# Side-chain requirements of a nanobody against a GYD domain protein

The target is a GYD domain-containing protein from *Nitrosopumilus* sp.: MVKFIVSIQPTVANGNSMIRDLKAVRNLEKEFKKFNAEAIYFYEFNGNKTFDIVMDIPKGSSMPEIVDPMFKKFKARITFQSVSTMDDLKKEIAKKEKKRESRSS

The starting binder is a nanobody (VHH): QVQLVESGGGLVQAGGSLRLSCAASGFPFGIEWMAWYRQAPGKEREWVAAINTESGTTRYADSVKGRFTISRDNAKNTVYLQMNSLKPEDTAVYYCNVIEKLSSNRWESYWGQGTQVTVSA

Co-folded model of the target and the binder:
């Protein structure tokens, strides 16, 4: 699994509609949960409502496989960023140190 | 400024053909994928076809295989959808989609405004 932050930024009008009342927000949360989001964050960027979703995606997935479920649901600007946890980062760095050591011999 | 300019939609009789175009500009980091989606009234948006800009690999939804062809002109950053043997169920707004690769671990999607395709019986 590869961890991603998926940022969903609709238009100003659509974003305002998506959070117009508590019922709309609850429905939106249900839609995000269908993607197995482990965390969902809301903020505004230059007047646009923005939702960041932290989710895991199977290793070896191609970009179309990652994005298609989102594109079916949202008319929005969508950015995808693969990320590492601190534990993952530590494992990556340890691996690189071993590789450097074996090549320098 | 990012721009996606779609053209080629219209009204056509069943069995007819249309060619859609989407010209992309303002992508300094490079486009990795170009695609077409469509949305019929009252339905979710559905994927139609996609092409990888480097390998040229194409993919099609089962509903359009053998009838639709996606192609691209890298020099013009333009993607085409040749639609043959059109059926009334192909009636939809067709959207151009571009995936820009911003870095080794970051991508961004972009959408055109859509072009209407109407297939009459």
């Amino acid at each position: 699994m590869v961890k991603f932050i998926v940022s969903i930024q609709p238009t100003v009008a659509n974003g305002n509609s998506m959070i117009r009342d508590l019922k709309a927000v609850r429905n939106l949360e249900k839609e995000f949960k269908k993607f197995n989001a482990e965390a969902i964050y809301f903020y505004e960027f230059n007047g646009n409502k923005t939702f960041d979703i932290v989710m895991d995606i199977p290793k070896g997935s191609s970009m179309p496989e990652i994005v298609d479920p989102m594109f079916k649901k949202f008319k929005a600007r969508i950015t995808f960023q693969s990320v590492s946890t601190m534990d993952d980062l530590k494992k990556e760095i340890a691996k690189k140190e071993k590789k450097r050591e074996s090549r320098s011999s | 400024q990012v721009q996606l300019v779609e053209s080629g939609g219209g009204l056509v009789q069943a069995g007819g053909s249309l060619r859609l175009s989407c010209a992309a500009s303002g992508f300094p980091f490079g486009i990795e994928w170009m695609a077409w989606y469509r949305q019929a009234p009252g339905k979710e948006r559905e994927w139609v076809a996609a092409i990888n800009t480097e390998s040229g690999t194409t993919r099609y939804a089962d509903s359009v295989k053998g009838r639709f062809t996606i192609s691209r002109d890298n020099a013009k950053n333009t993607v085409y959808l040749q639609m043959n043997s059109l059926k009334p169920e192909d009636t939809a707004v067709y959207y151009c989609n571009v995936i820009e690769k911003l870095s080794s671990n970051r991508w961004e999607s972009y959408w055109g405004q859509g072009t209407q395709v109407t297939v009459s019986a």

The site comprises a helical stretch of the target, including Met63, Pro64, Val67, Asp68 and Phe71, and a strand running from Ile78 to Ser82, with Phe4 contributed by another strand. The nanobody's CDR3 pairs with the 78–82 strand through backbone hydrogen bonds, while CDR and framework side chains meet the helix. Numbering is sequential along each chain and follows no antibody scheme.

All structures and binding outcomes here are computed, not measured. Each mutant is made from, and compared with, the best design so far, called the incumbent.

## CDR3 and the target strand

Per the model, p.Ser109Leu probably leaves affinity about the same. The binder's Ser109 rests against target Phe71 and bonds to the Ile78 backbone through both its own backbone and its hydroxyl. Leucine keeps the backbone pairing and extends the packing to Val67, Ile78 and Phe80, a gain that may just offset the lost hydroxyl bond. The starting design remains the incumbent.

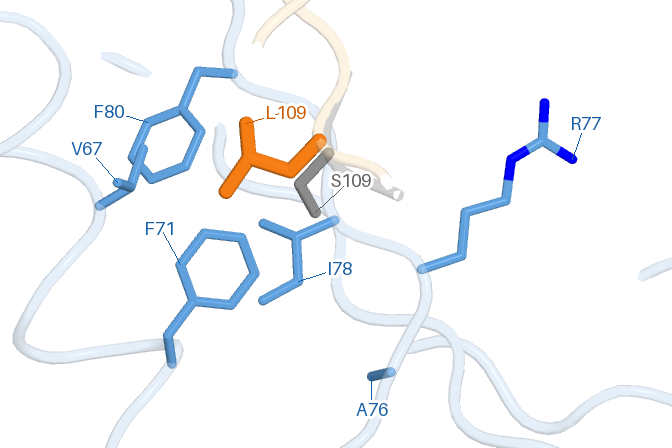
The p.Ser109Leu mutation beside target Val67, Phe71, Ile78 and Phe80, with the old side chain gray, the new one orange and target residues blue. Here and below, any dashes link polar atoms that lie close in one sampled model; the discussion ignores those that don't recur across predictions.

Next is p.Asn105Asp: no appreciable change in predicted binding. Aspartate preserves the backbone pairing with target Ser82, gives up asparagine's side-chain bond to that backbone, and adds hydrogen bonding to Gln81, as does the neighbouring binder Arg106. The rearranged bonds appear roughly equivalent, and the mutation is not kept.

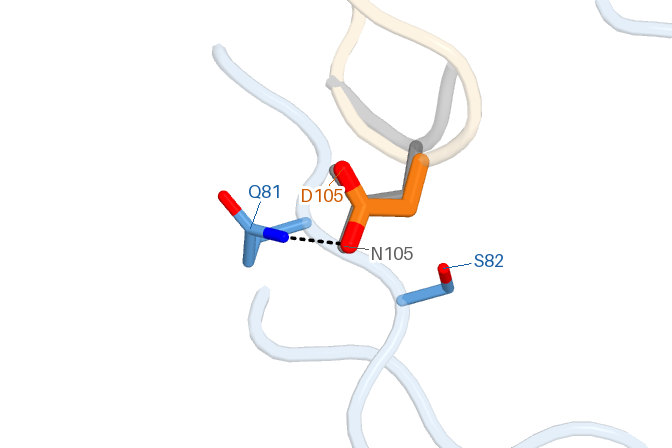
The p.Asn105Asp mutation beside target Gln81 and Ser82.

The combination of p.Ile99Val, p.Asn105Asp and p.Arg106Met seems to hurt predicted binding greatly. In the incumbent, Ile99 lies against target Met63 and Val67, Asn105 bonds to Ser82, and Arg106 leans on Gln81. The mutant cannot be placed reliably, so its contacts are unknown. Since Asp105 alone is tolerated, suspicion falls on the other two mutations or on their combination with it.

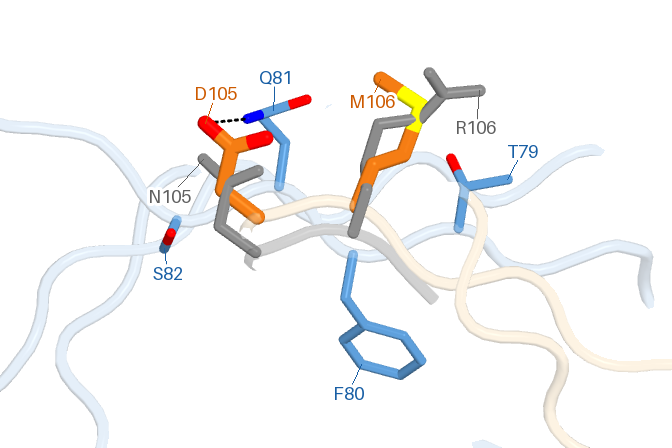
The p.Asn105Asp and p.Arg106Met mutations along target Thr79 to Ser82.

When p.Trp107Ser is introduced, the modelled complex is far weaker. The binder's Trp107 spans target Phe4, Met63 and Phe80 while pairing with the Phe80 backbone. Serine yields no dependable structure, plausibly because so small and polar a side chain cannot cover this hydrophobic patch between helix and strands.

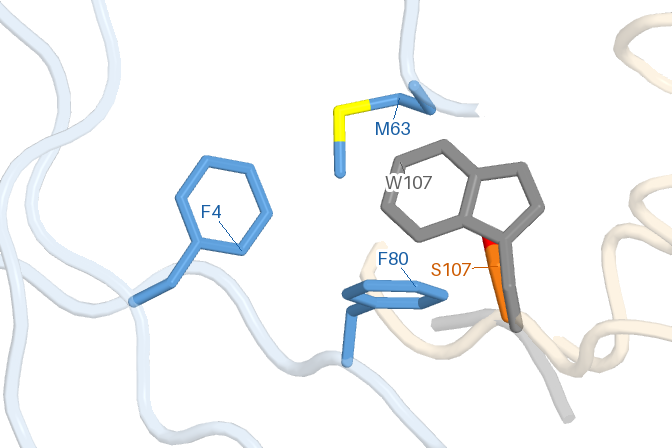
The p.Trp107Ser mutation beside target Phe4, Met63 and Phe80.

According to the model, p.Glu108Val with p.Ser109Leu probably boosts affinity, and this mutant becomes the incumbent. Position 108 surrenders a salt bridge with target Arg77, and valine only grazes Arg77, Ile78 and Thr79. Leu109 contacts Val67, Phe71 and Ile78 and retains the backbone pairing. In the binder's framework, Arg45 gains a hydrogen bond to the Phe71 backbone and Trp111 reaches Lys75.

Leu109 alone is neutral, so the gain appears to need Val108, by itself or in partnership. Valine's preference for extended backbone conformations may help CDR3 lie along the target strand.

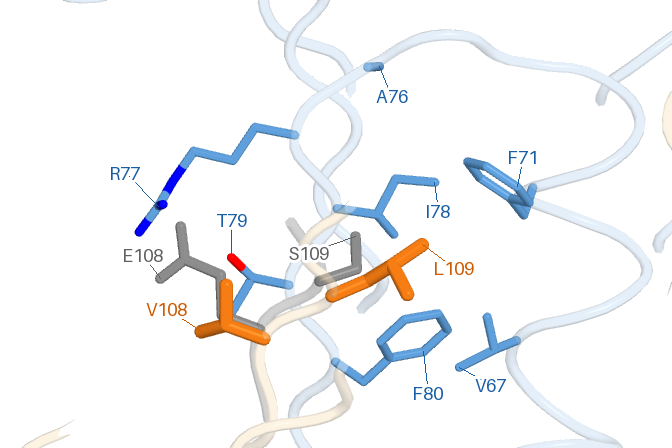
The p.Glu108Val and p.Ser109Leu mutations beside target Val67, Phe71 and Ala76 to Phe80.

For p.Ile99Tyr with p.Trp107Tyr, the prediction is a much worse binder. The incumbent's Ile99 touches target Met63, Pro64 and Val67, and its Trp107 covers Phe4, Met63 and Phe80. No trustworthy arrangement emerges for the mutant. Tyrosine might crowd the first position and underfill the second, but the effects cannot be separated here.

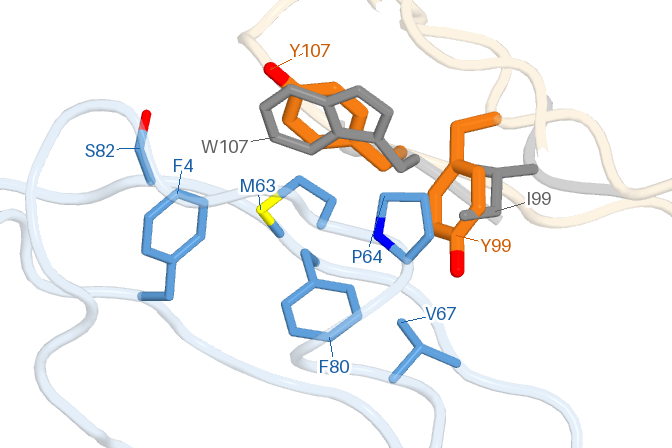
The p.Ile99Tyr and p.Trp107Tyr mutations beside target Phe4, Met63, Pro64, Val67 and Phe80.

The p.Arg106Thr change seems to hurt computed binding severely. Arginine lies along target Thr79 and Gln81, whereas threonine scarcely reaches the strand, and binder Asn105 also loses its hydrogen bonds to Gln81. The long side chain probably supplies packing and helps hold the adjacent loop in place.

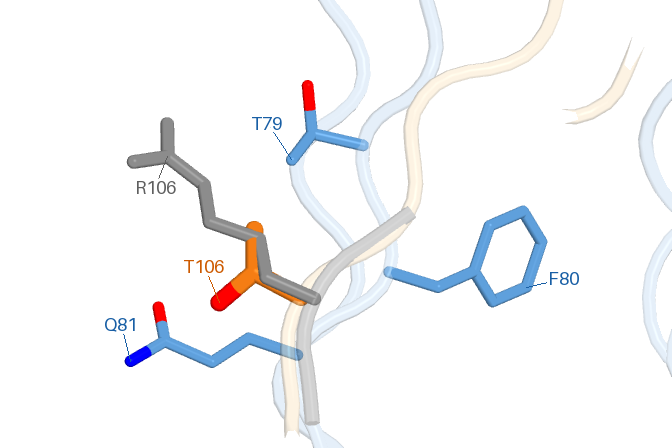
The p.Arg106Thr mutation beside target Thr79, Phe80 and Gln81.

## The helical face around Met63 and Pro64

When p.Trp33Ile and p.Trp107Val are introduced, the predicted complex is much weaker. The binder's Trp33, in CDR1, normally meets target Pro64, and Trp107 occupies the Phe4, Met63 and Phe80 patch. The mutant's binding mode is unresolved. Both replacements are hydrophobic, which suggests that size or ring shape also matters at one position at least.

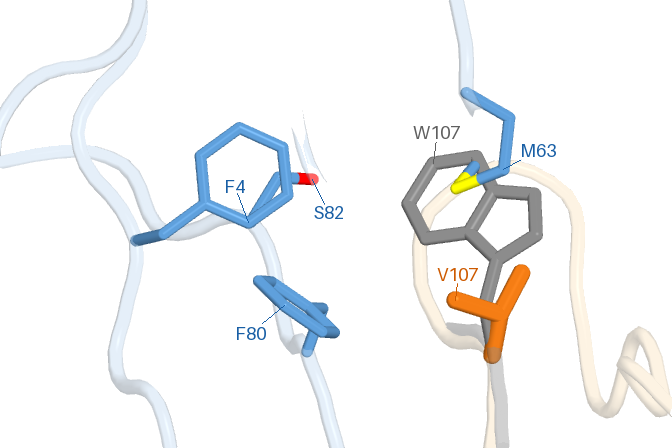
The p.Trp107Val mutation beside target Phe4, Met63, Phe80 and Ser82.

Per the model, p.Trp33Phe with p.Ile99Pro probably lowers affinity sharply. The original residues together cover target Met63, Pro64 and Val67, and the mutant has no credible docked structure. Phenylalanine offers a smaller ring, while proline removes a backbone hydrogen-bond donor and could distort the base of CDR3. Either may contribute.

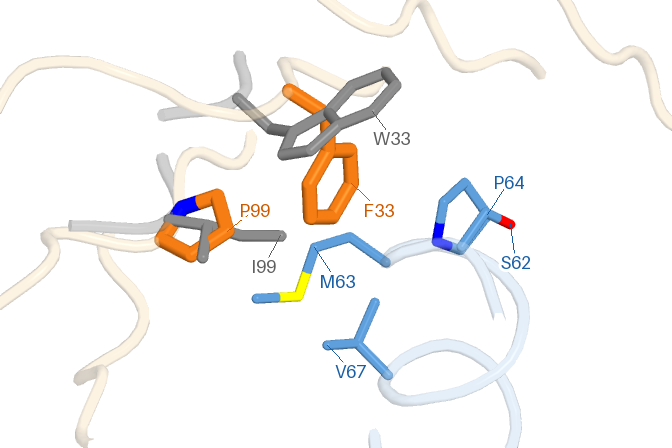
The p.Trp33Phe and p.Ile99Pro mutations beside target Ser62, Met63, Pro64 and Val67.

The next mutant combines p.Ala50Tyr, p.Arg59Met and p.Asn97Asp: a better predicted binder, and the new incumbent. In CDR2, Ala50 hardly reaches target Pro64, but tyrosine settles against it. Met59 also meets Pro64, replacing arginine's hydrogen bond to Ser62 and salt bridge with Glu65. Asp97 touches Phe71 as asparagine did. Meanwhile, binder Ile99 loses contact with Pro64, and Leu109 no longer packs against Ile78.

Enclosing the nonpolar proline ring with aromatic and flexible hydrophobic side chains is a plausible source of the gain, although no single mutation can be credited.

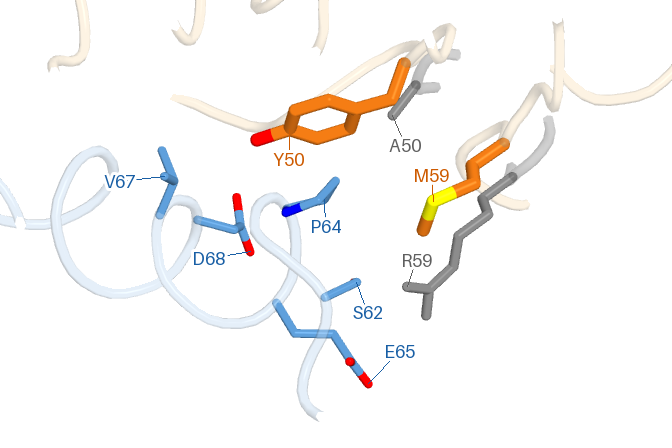
The p.Ala50Tyr and p.Arg59Met mutations beside target Ser62, Pro64, Glu65 and Asp68.

The p.Tyr50Arg change seems to hurt modelled binding badly. Arginine still touches target Pro64 and adds a salt bridge with Asp68, and binder Ile99 regains Pro64. However, the binder loses the packing of Tyr37 against Asp68 and of Met59 against Pro64, along with the bond from the Asn105 backbone to Gln81. The new charge pair apparently cannot replace the fit that tyrosine supports, so Tyr50 stays.

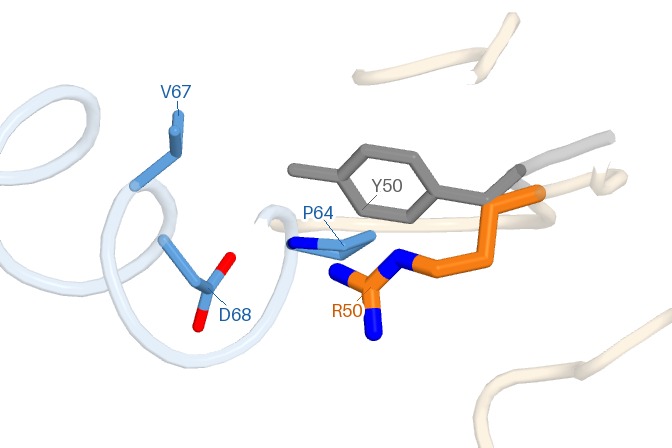
The p.Tyr50Arg mutation beside target Pro64, Val67 and Asp68.

## The CDR3 tip and its flanks

When p.Asn105Arg is introduced, the predicted complex is tighter, and this mutant becomes the incumbent. Arginine retains the hydrogen bonds with target Ser82 and the bond from its own backbone to Gln81. It gives up asparagine's side-chain bond to Gln81 and packing against Ser82, but forms a hydrogen bond to Ser84. Its longer reach may explain the improvement. Target Glu92 could also favor a positive charge in this region, though no salt bridge is modelled.

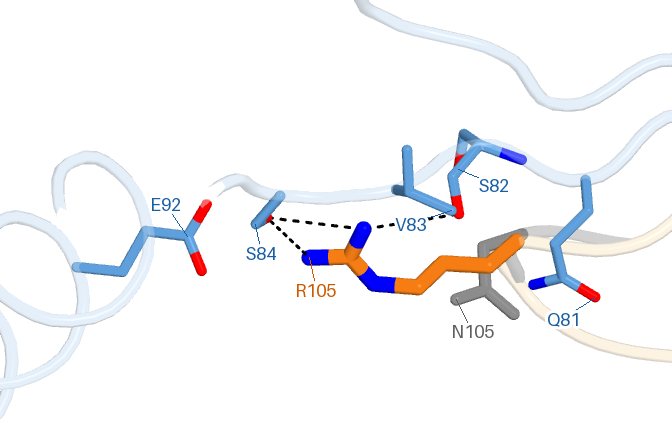
The p.Asn105Arg mutation beside target Gln81, Ser82, Ser84 and Glu92.

By the model's estimate, p.Ile99Leu, p.Arg105Asp and p.Leu109Val together probably lower affinity greatly. They alter the binder residues that meet target Met63 and Val67, Ser84, and Val67 and Phe71, respectively, and the resulting complex is too uncertain to interpret. Aspartate earlier performed like asparagine, so it probably forfeits arginine's advantage. Reshaping the two aliphatic side chains may add to the loss.

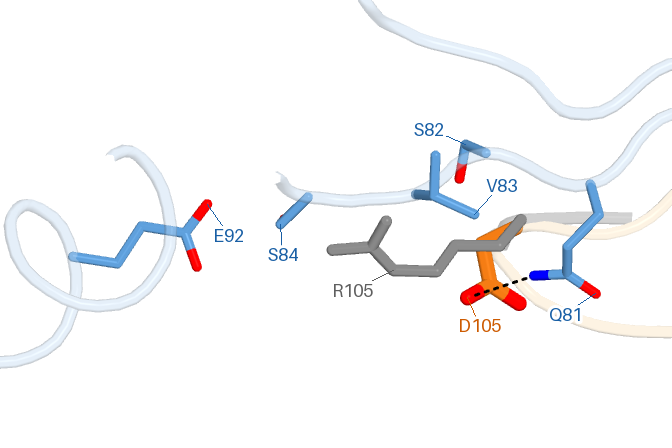
The p.Arg105Asp mutation beside target Gln81, Ser82, Ser84 and Glu92.

For p.Arg105Tyr with p.Trp107Ile, the expectation is a far worse binder. Both positions keep their backbone pairing, but Tyr105 lacks the side-chain bonds to target Ser84 and the Ser82 backbone, and Ile107 touches Met63 and Phe80 without reaching Phe4. New packing of binder Trp33 on Met63 and Leu109 on Ile78 evidently does not compensate. Strand pairing alone thus appears insufficient.

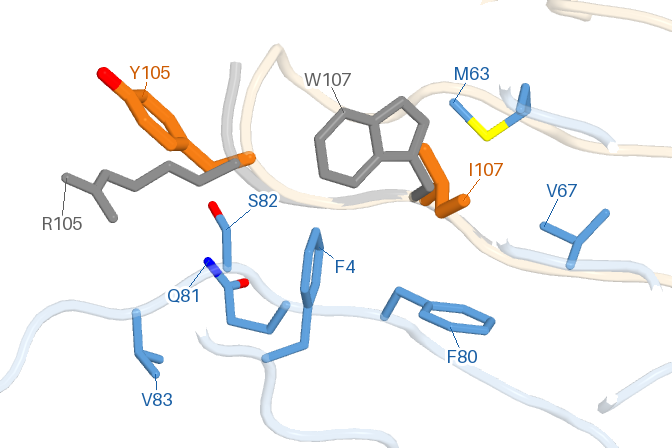
The p.Arg105Tyr and p.Trp107Ile mutations beside target Phe4, Met63 and Phe80 to Val83.

The combination of p.Tyr50Phe, p.Asp97Arg and p.Leu109Phe seems to hurt predicted binding greatly. In the incumbent, Tyr50 meets target Pro64, Asp97 meets Phe71, and Leu109 lies against Val67 and Phe71. The mutant finds no convincing placement. Two bulkier side chains might crowd Phe71, but the charge reversal and the missing tyrosine hydroxyl are also possible causes.

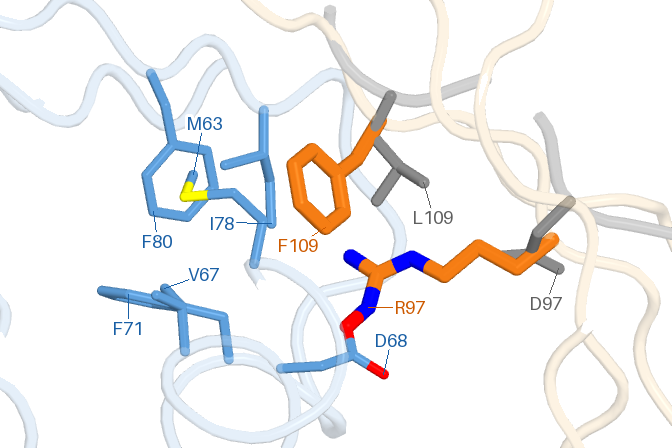
The p.Asp97Arg and p.Leu109Phe mutations beside target Val67, Asp68, Phe71 and Ile78.

When p.Trp107Tyr is introduced alone, the computed complex is far weaker. Tyrosine keeps the backbone bond with target Phe80 and the contact with Met63, but no longer packs against Phe4 or Phe80. The binder also loses the contacts of Trp47 with Asp68 and Met59 with Pro64, and the hydrogen bond from Arg106 to Gln81. Even another aromatic residue seems unable to replace the broad indole ring.

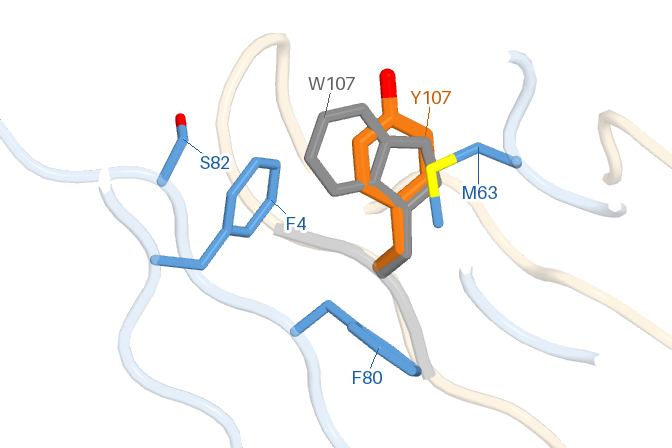
The p.Trp107Tyr mutation beside target Phe4, Met63, Phe80 and Ser82.

## The interface as a whole

The best design carries p.Ala50Tyr, p.Arg59Met, p.Asn97Asp, p.Asn105Arg, p.Glu108Val and p.Ser109Leu. It is predicted to bind far better than the starting nanobody, with a confidently modelled interface.

Its sequence is: QVQLVESGGGLVQAGGSLRLSCAASGFPFGIEWMAWYRQAPGKEREWVAYINTESGTTMYADSVKGRFTISRDNAKNTVYLQMNSLKPEDTAVYYCDVIEKLSSRRWVLYWGQGTQVTVSA

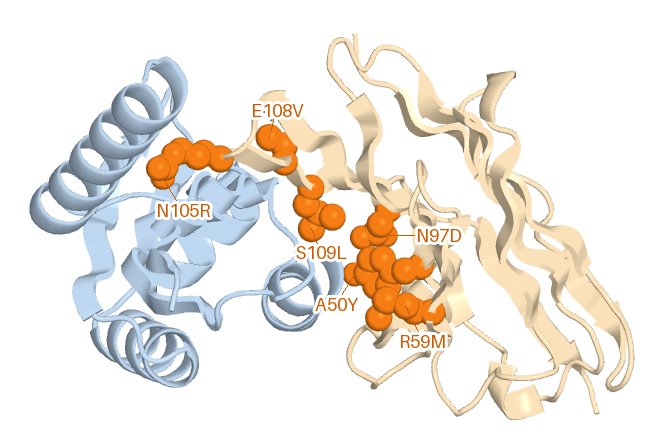
The final complex, with the target pale blue, the binder pale orange and side chains that differ from the start as orange spheres.

The predictions favor a CDR3 whose backbone at positions 105, 107 and 109 pairs with target Ser82, Phe80 and Ile78. The clearest side-chain requirement is Trp107, spanning Phe4, Met63 and Phe80. Beside it, long arginines are favored at 105, reaching Ser84, and at 106, lying along Thr79 and Gln81. Val108 and Leu109 are favored as a pair.

On the helix, the preferred design surrounds target Pro64 with Trp33, Tyr50 and Met59, sets Ile99 against Met63 and Val67, and meets Phe71 with Asp97 and Leu109, although most of these were varied only in combination. The unmutated framework residues Tyr37, Glu44, Arg45, Trp47 and Trp111 complete the contact from Asp68 to Lys75.

The predictions disfavor smaller residues at 107, threonine at 106, arginine at 50, and every tested combination that replaces Trp33 or Ile99. They also argue against sacrificing packing for charge pairs, since two improved mutants give up salt bridges and the mutant that gains one with Asp68 fares far worse.